# Reshaping a minibinder against a bacterial DUF374 protein

The starting design is a 63-residue minibinder with three helices, set against a bacterial DUF374 domain-containing protein. All structures and binding outcomes here are computed predictions, not measurements.

Target: MKELRRKMLARLSPQIAWLIYGLLSLFRMTMRIRMIGGEIMPGLVARGEGFIGTFWHARLLMIPFIYPGTRMNVLIGTHRDGQLIADVMKCFGFGLVRGSSSKGGVGALREMGRLLAKGNDVAITPDGPRGPAEVAKMGVAQVARVTGRPVVPIAFSSSRCWRGTSWDRMVIPKPFSQGVFVIGDPVYYSEGEELETFRLRIETALRETTATADRAADSRQ

Starting design: MSKKRYNYTMEDLRRLNKAMRDVDDGDPEAMRILDELFDMFVNGDPDALEKLEELEALLRSRR

Predicted complex (target, then binder):
């Protein structure tokens, strides 16, 4: 029974993804959205040199709506749940990079590096796929060092939200709530910097960007 | 205790990025070498620059 249901859901994944995309779009239409740092991504997209959009796994749900370009590629895990997320990202018109940056998945890192070198943009959740929450894994630092492309910390918060029950406690905004996106200053690798030091700079920037989003969302209640 | 190298010059990184742009997705030999090369750069392998020269030579031969 469980195996047959799983096979049927996999076959219907594109249709389910369109329903999810539609529901997210409806939620988005009912929300009042505010952006802090909203000029940063359009500026990077206009230069066409590639950037690494970075956000905590818990904050990923609404972030696809704010990408202003046409060359975004998203790192998606190889687990069975990743296929549905991949199909939803396709609804946004995003390309996909399959694999994990945290398990020595050098193929995924190489693919992201090639996309960045060609002027495409990539997105990664550096604490995924399994956490712990809000601890950046090394993969984002490795790709940014090798490519020389900036890491852009991004966060979303909501004035009223549900929280998921999994390890990341995903933020799910309630309809008609206020939403805040915060885009932080790009983080570049400095020549000669220890990789762990760079990873910590990325992690700190992302934590601070997320805290800013939470404070801004709370102040609007 | 093997020595790892993470301090590539900016020129080394420019060369790598050019190679990453130039490799044709439909060239499995070049892609295999690039995959190995990228792994070497990520892990600080002391022979990464030699491997980069190998890839660059291959790409020149494909023109």
């Amino acid at each position: 029974m469980k195996e047959l249901r799983r096979k049927m859901l996999a076959r219907l994944s594109p249709q389910i993804a369109w329903l999810i995309y539609g529901l997210l779009s409806l939620f988005r239409m009912t929300m009042r959205i505010r952006m802090i740092g909203g000029e940063i991504m359009p500026g990077l997209v206009a230069r066409g040199e590639g950037f690494i959009g970075t956000f905590w796994h818990a904050r990923l749900l609404m972030i696809p709506f704010i990408y202003p370009g046409t060359r975004m590629n998203v790192l998606i895990g190889t687990h069975r749940d990743g296929q549905l997320i991949a199909d939803v990202m396709k609804c946004f018109g995003f390309g996909l990079v399959r694999g994990s940056s945290s398990k020595g998945g050098v193929g995924a890192l190489r693919e992201m590096g090639r996309l960045l070198a060609k002027g495409n943009d990539v997105a990664i959740t550096p604490d995924g796929p399994r956490g712990p929450a809000e601890v950046a894994k090394m993969g984002v630092a490795q790709v940014a060092r090798v490519t020389g492309r900036p890491v852009v910390p991004i966060a979303f918060s909501s004035s009223r939200c549900w929280r998921g029950t999994s390890w990341d406690r995903m933020v799910i905004p309630k309809p008609f709530s206020q939403g805040v996106f915060v885009i932080g200053d790009p983080v570049y690798y400095s020549e000669g910097e220890e990789l762990e030091t760079f990873r910590l700079r990325i992690e700190t920037a992302l934590r601070e960007t997320t805290a800013t989003a939470d404070r801004a969302a709370d102040s609007r209640q | 205790m093997s020595k790892k190298r993470y301090n590539y010059t900016m020129e080394d990184l420019r060369r790598l990025n050019k190679a990453m742009r130039d490799v044709d997705d439909g060239d499995p030999e070049a892609m295999r070498i690039l995959d190995e090369l990228f792994d070497m750069f990520v892990n600080g392998d002391p022979d990464a620059l030699e491997k980069l020269e190998e890839l660059e030579a291959l790409l020149r031969s494909r023109r």

Every residue named below with a number above 100 is the target's; the others are the binder's. On binder helix 1, L13 and L16 rest against V146, N17 hydrogen-bonds to the V146 backbone, and M20 lies across G113, R114 and A117. On helix 2, F38 nestles among L109, R110 and V146, while V42 meets Q142. D25 and D35 form salt bridges with R114 and R110, respectively.

Each mutant is built from and compared with the reference, the best design so far.

Mutant 1. Taken together, N to H at position 17 and M to E at position 20 appear to disfavor predicted binding strongly. The mutant has no reliable placement, so its contacts are unknown. Plausibly, histidine disrupts the hydrogen bond to V146, or glutamate brings a charge too close to the nonpolar G113 and A117.

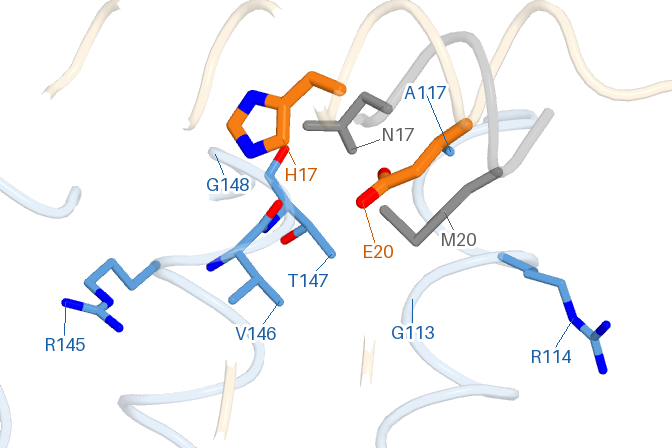
N to H at position 17 and M to E at position 20 near target R114, A117 and V146, with old side chains gray, new ones orange and target residues blue. Dashes in these pictures mark polar contacts in a single prediction; only those that persist from model to model count as bonds in the text.

Mutant 2. For N to D at position 7, V to S at position 23 and D to E at position 35, the prediction is weaker binding than the reference. S23 and E35 preserve the earlier contacts, but position 7 no longer brushes G192. Elsewhere, L34 leaves R110 and F41 loses its backbone hydrogen bond to R145, indirect losses that may explain the decline.

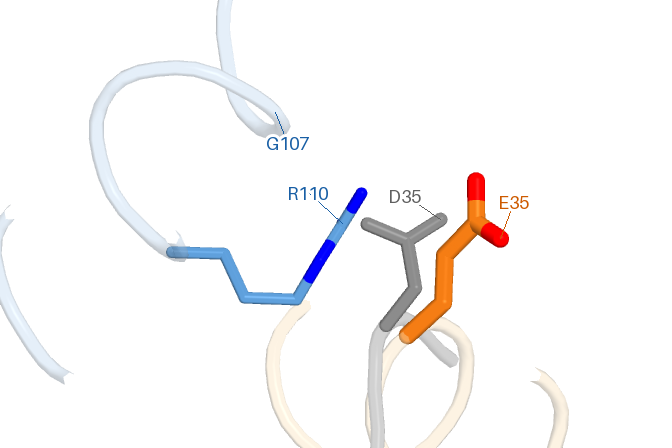
D to E at position 35, beside target G107 and R110.

Mutant 3. In the mutant with M to P at position 10 and G to Q at position 44, the modelled interaction is strengthened. Proline settles against E191, which methionine only grazes. Glutamine gives a loop position a side chain that lies against R145 and hydrogen-bonds to it, although F41's backbone bond to that arginine disappears. Either replacement could supply the gain, and both enter the new reference.

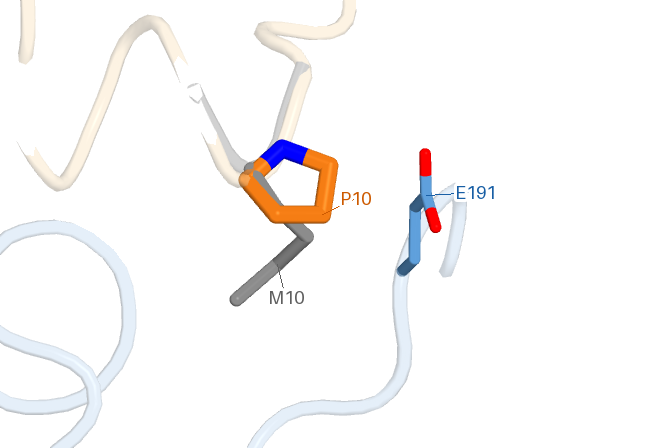
M to P at position 10, beside target E191.

Mutant 4. For N to Y at position 17 and F to Q at position 38, predicted affinity falls steeply. No dependable binding geometry emerges. Tyrosine may be too bulky for asparagine's place, and polar glutamine is probably a poor substitute for a ring against L109 and V146.

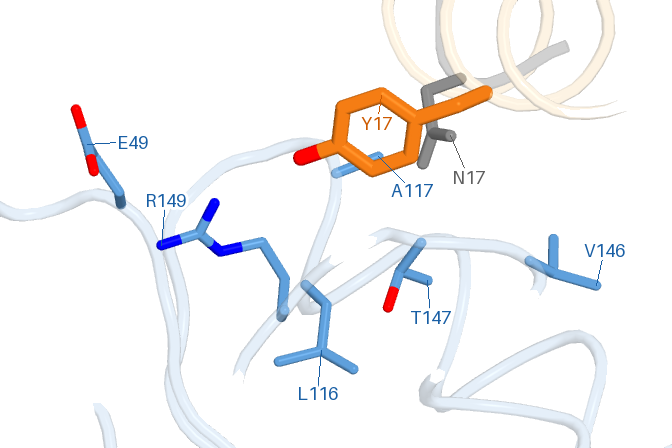
N to Y at position 17, near target L116, A117, V146 and T147.

Mutant 5. With M to Q at position 20, M to I at position 31 and D to E at position 39, the binder is expected to hold the target far less firmly. Its placement becomes uncertain. M31 and D39 only skim the target in the reference, so suspicion falls on the polar amide replacing the well-packed M20.

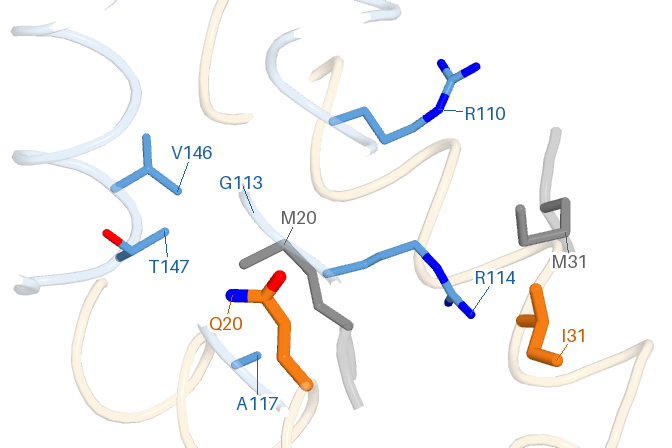
M to Q at position 20 and M to I at position 31, near target R110, R114 and A117.

Mutant 6. Introducing M to W at position 31 and F to D at position 38 greatly lowers predicted affinity. The complex cannot be modelled with confidence. Burying aspartate in phenylalanine's hydrophobic site is likely costly, though the large tryptophan may contribute.

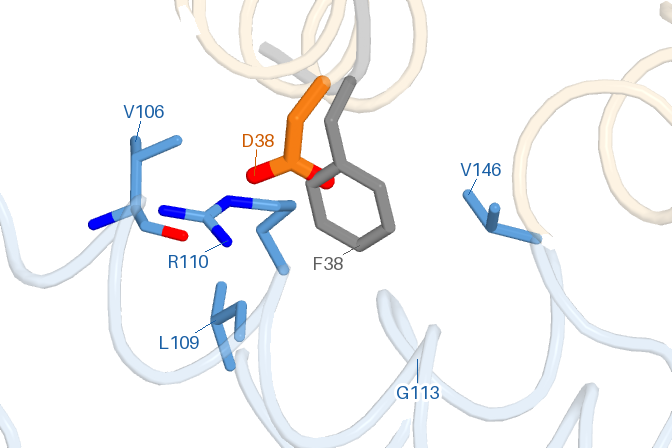
F to D at position 38, overlaid on the reference pose near target L109, R110 and V146.

Mutant 7. As a set, P to F at position 10, M to L at position 20 and R to E at position 60 appear roughly neutral for predicted binding. F10 spreads over Y189, S190 and E191 and adds a backbone hydrogen bond to E191. L20 retains R114 and A117, F38 takes over the contact with G113, and position 60 stays off the interface. The added contacts bring no clear benefit, and the reference stands.

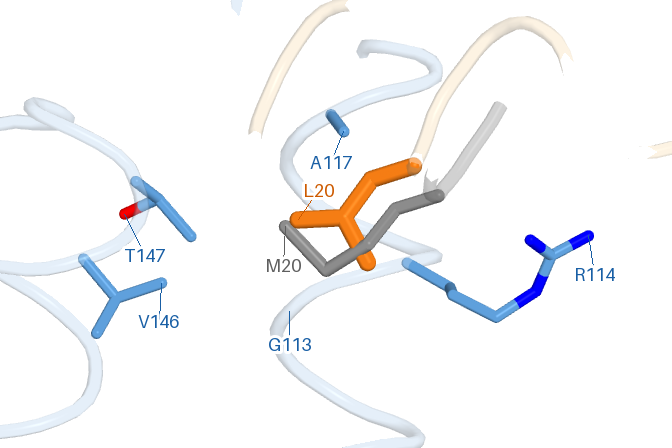
M to L at position 20, near target G113, R114 and A117.

Mutant 8. For M to Y at both positions 20 and 31, the prediction is essentially unchanged binding. The binder shifts, with Y20 reaching V146, T147 and R149, and Y31 leaning on R114 and K118. R14 gains a salt bridge to E191 while R5 loses one to E194, and L13 trades V146 for R145 and Y189. Gains and losses seem to cancel, and neither tyrosine is kept.

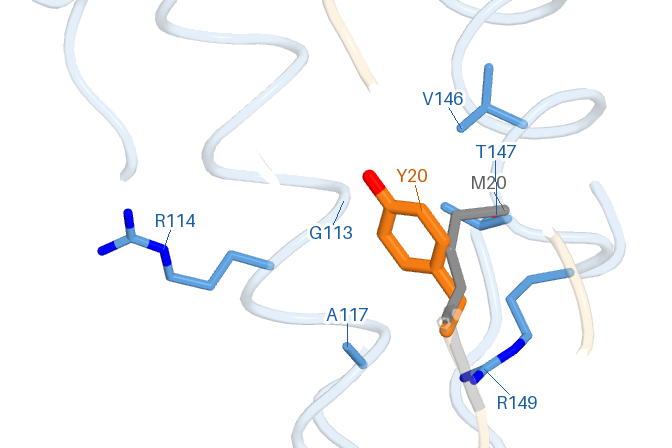
M to Y at position 20 near target A117, V146 and R149, with the old binder overlaid on the new pose.

Mutant 9. In the mutant with N to G at position 17, M to L at position 20 and L to V at position 55, the modelled interaction is weakened. Glycine gives up the hydrogen bond to V146 and the contact with T147. That is the likeliest cause, since mutant 7 tolerates L20 and position 55 makes no lasting target contact.

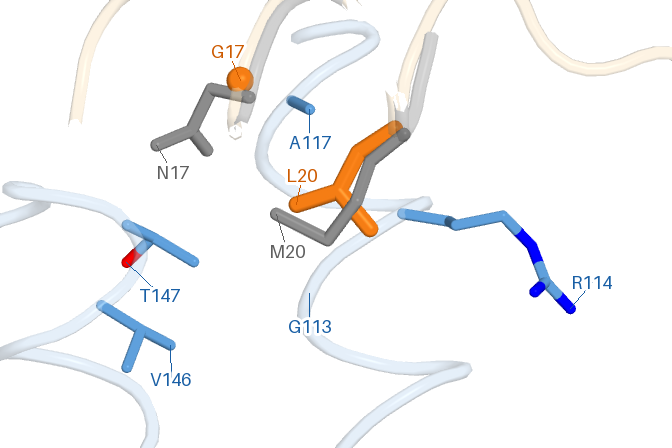
M to L at position 20 and N to G at position 17, near target A117, V146 and T147.

Mutant 10. For F to L at position 38 and V to H at position 42, computed affinity drops sharply. Leucine reaches R110 but loses L109 and V146, suggesting that size matters here as well as hydrophobicity. H42 gains a hydrogen bond to Q142 but lacks valine's backbone bond to R145, so it may share the blame.

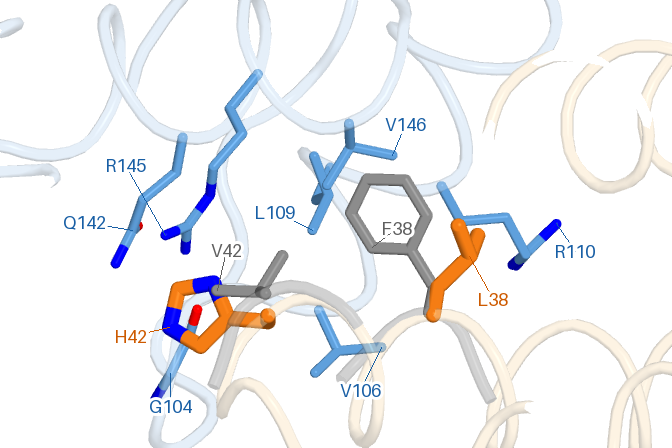
F to L at position 38 and V to H at position 42, near target L109, R110, Q142 and V146.

Mutant 11. With N to Y at position 17 and D to V at position 39, the binder is predicted to grip the target much less firmly. Tyrosine hydrogen-bonds to the backbone of L116 instead of V146, and L13 also parts from V146. Closer packing of V39 against V106 apparently cannot compensate.

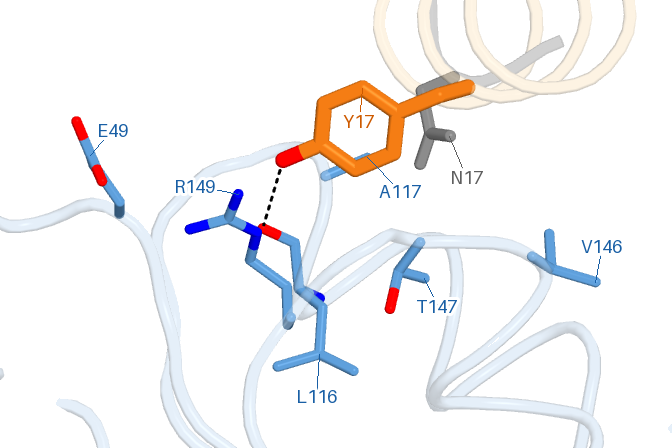
N to Y at position 17, with target L116, A117 and V146.

Mutant 12. Introducing N to Q at position 17, M to E at position 20 and Q to E at position 44 severely lowers expected affinity. There is no trustworthy complex to inspect. Glutamine's extra methylene may misplace the amide that bonds to V146, and E20 again puts a charge at a packing site.

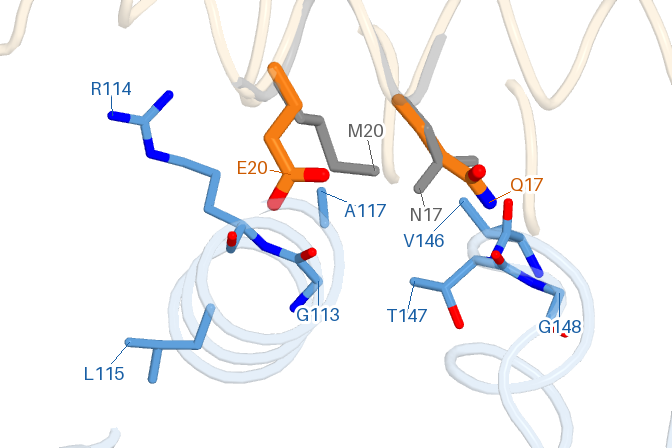
M to E at position 20 and N to Q at position 17, overlaid on the reference pose near target R114, A117 and V146.

Mutant 13. Together, R to F at position 21 and Q to D at position 44 appear to disfavor predicted binding. F21 keeps K118 but loses A117, and D35 no longer packs against R110. D44 exchanges glutamine's hydrogen bond and packing for a salt bridge with R145. A new charge pair does not guarantee a net gain, perhaps because both charges must shed water.

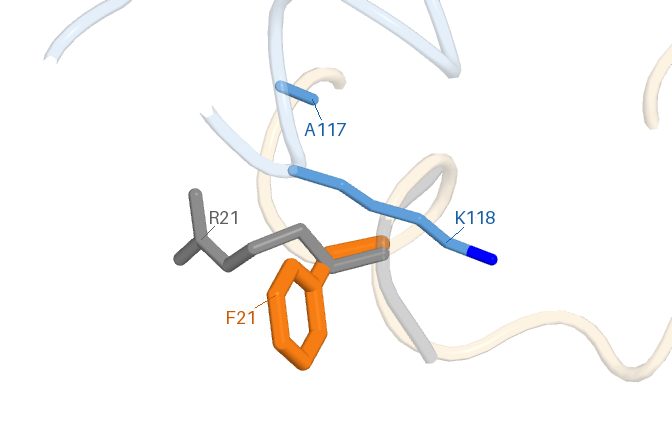
R to F at position 21, beside target A117 and K118.

Mutant 14. For M to L at position 20, V to I at position 42 and E to A at position 50, the prediction is improved binding. Isoleucine, one carbon larger than valine, keeps Q142 and reaches the hydrophobic V146. This is a plausible source of the gain, since L20 packs only against R114, A50 lies off the interface and R5 loses its salt bridge. No mutant isolates it, however, and all three replacements join the reference.

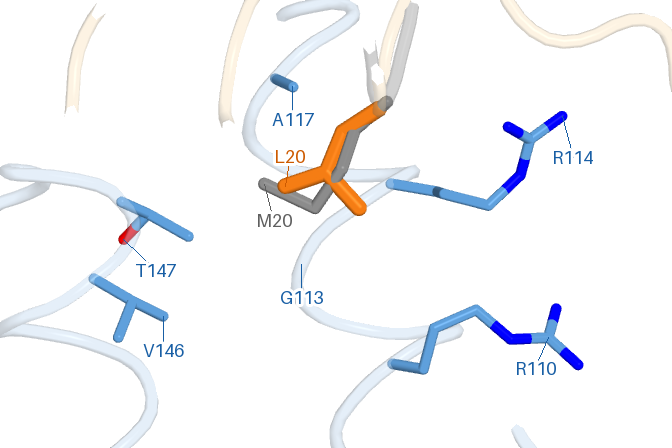
M to L at position 20, with target G113, R114 and A117.

Mutant 15. In the mutant with L to F at position 16 and F to M at position 41, the modelled interaction grows stronger. F16 presses against V146, which leucine only brushes in the reference. M41 stays marginal, like its predecessor, while I42 gains contact with V106 and D35 settles back against R110. Fuller hydrophobic coverage may explain the result, and both replacements are kept.

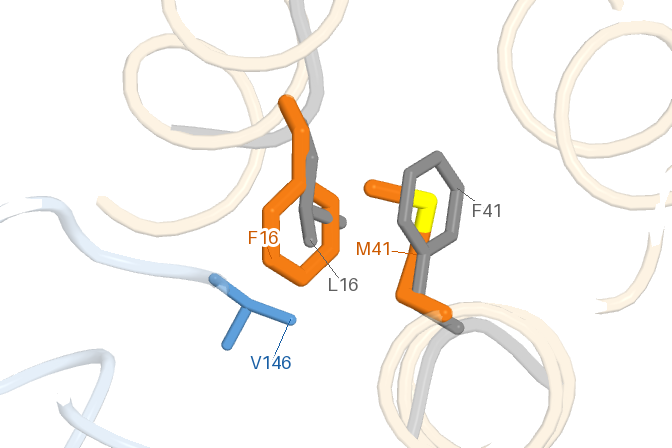
F to M at position 41 and L to F at position 16, near target V146.

Mutant 15 is the best design overall, with a confidently modelled interface and far better predicted binding than the start. It carries P10, F16, L20, M41, I42, Q44 and A50.

Final design: MSKKRYNYTPEDLRRFNKALRDVDDGDPEAMRILDELFDMMINQDPDALAKLEELEALLRSRR

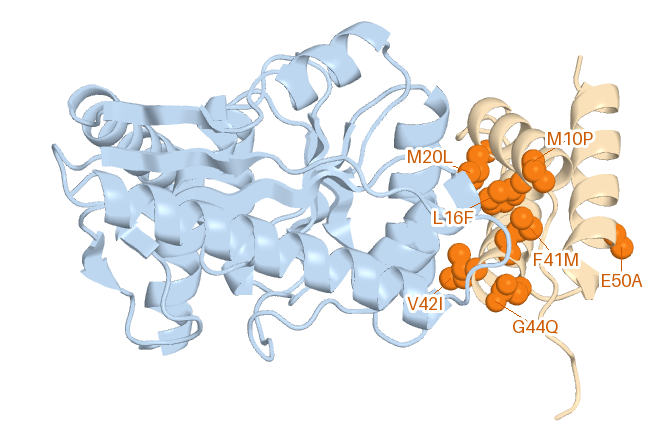
The final complex, with the target pale blue, the binder pale orange and side chains that differ from the start as orange spheres.

The predictions favor a binder that surrounds target V146 with hydrophobic side chains: L13, F16, F38 and I42. They also favor asparagine at position 17, bonded to the V146 backbone, and a largely nonpolar residue at position 20, where methionine, leucine and even tyrosine are accommodated. Around this core, acidic D25 and D35 pair with target R114 and R110, while neutral Q44 engages R145.

Because replacements always come in groups, each position's role is an inference. Still, the predictions argue against replacing N17, shrinking F38, putting glutamate or glutamine at position 20, or making position 44 acidic.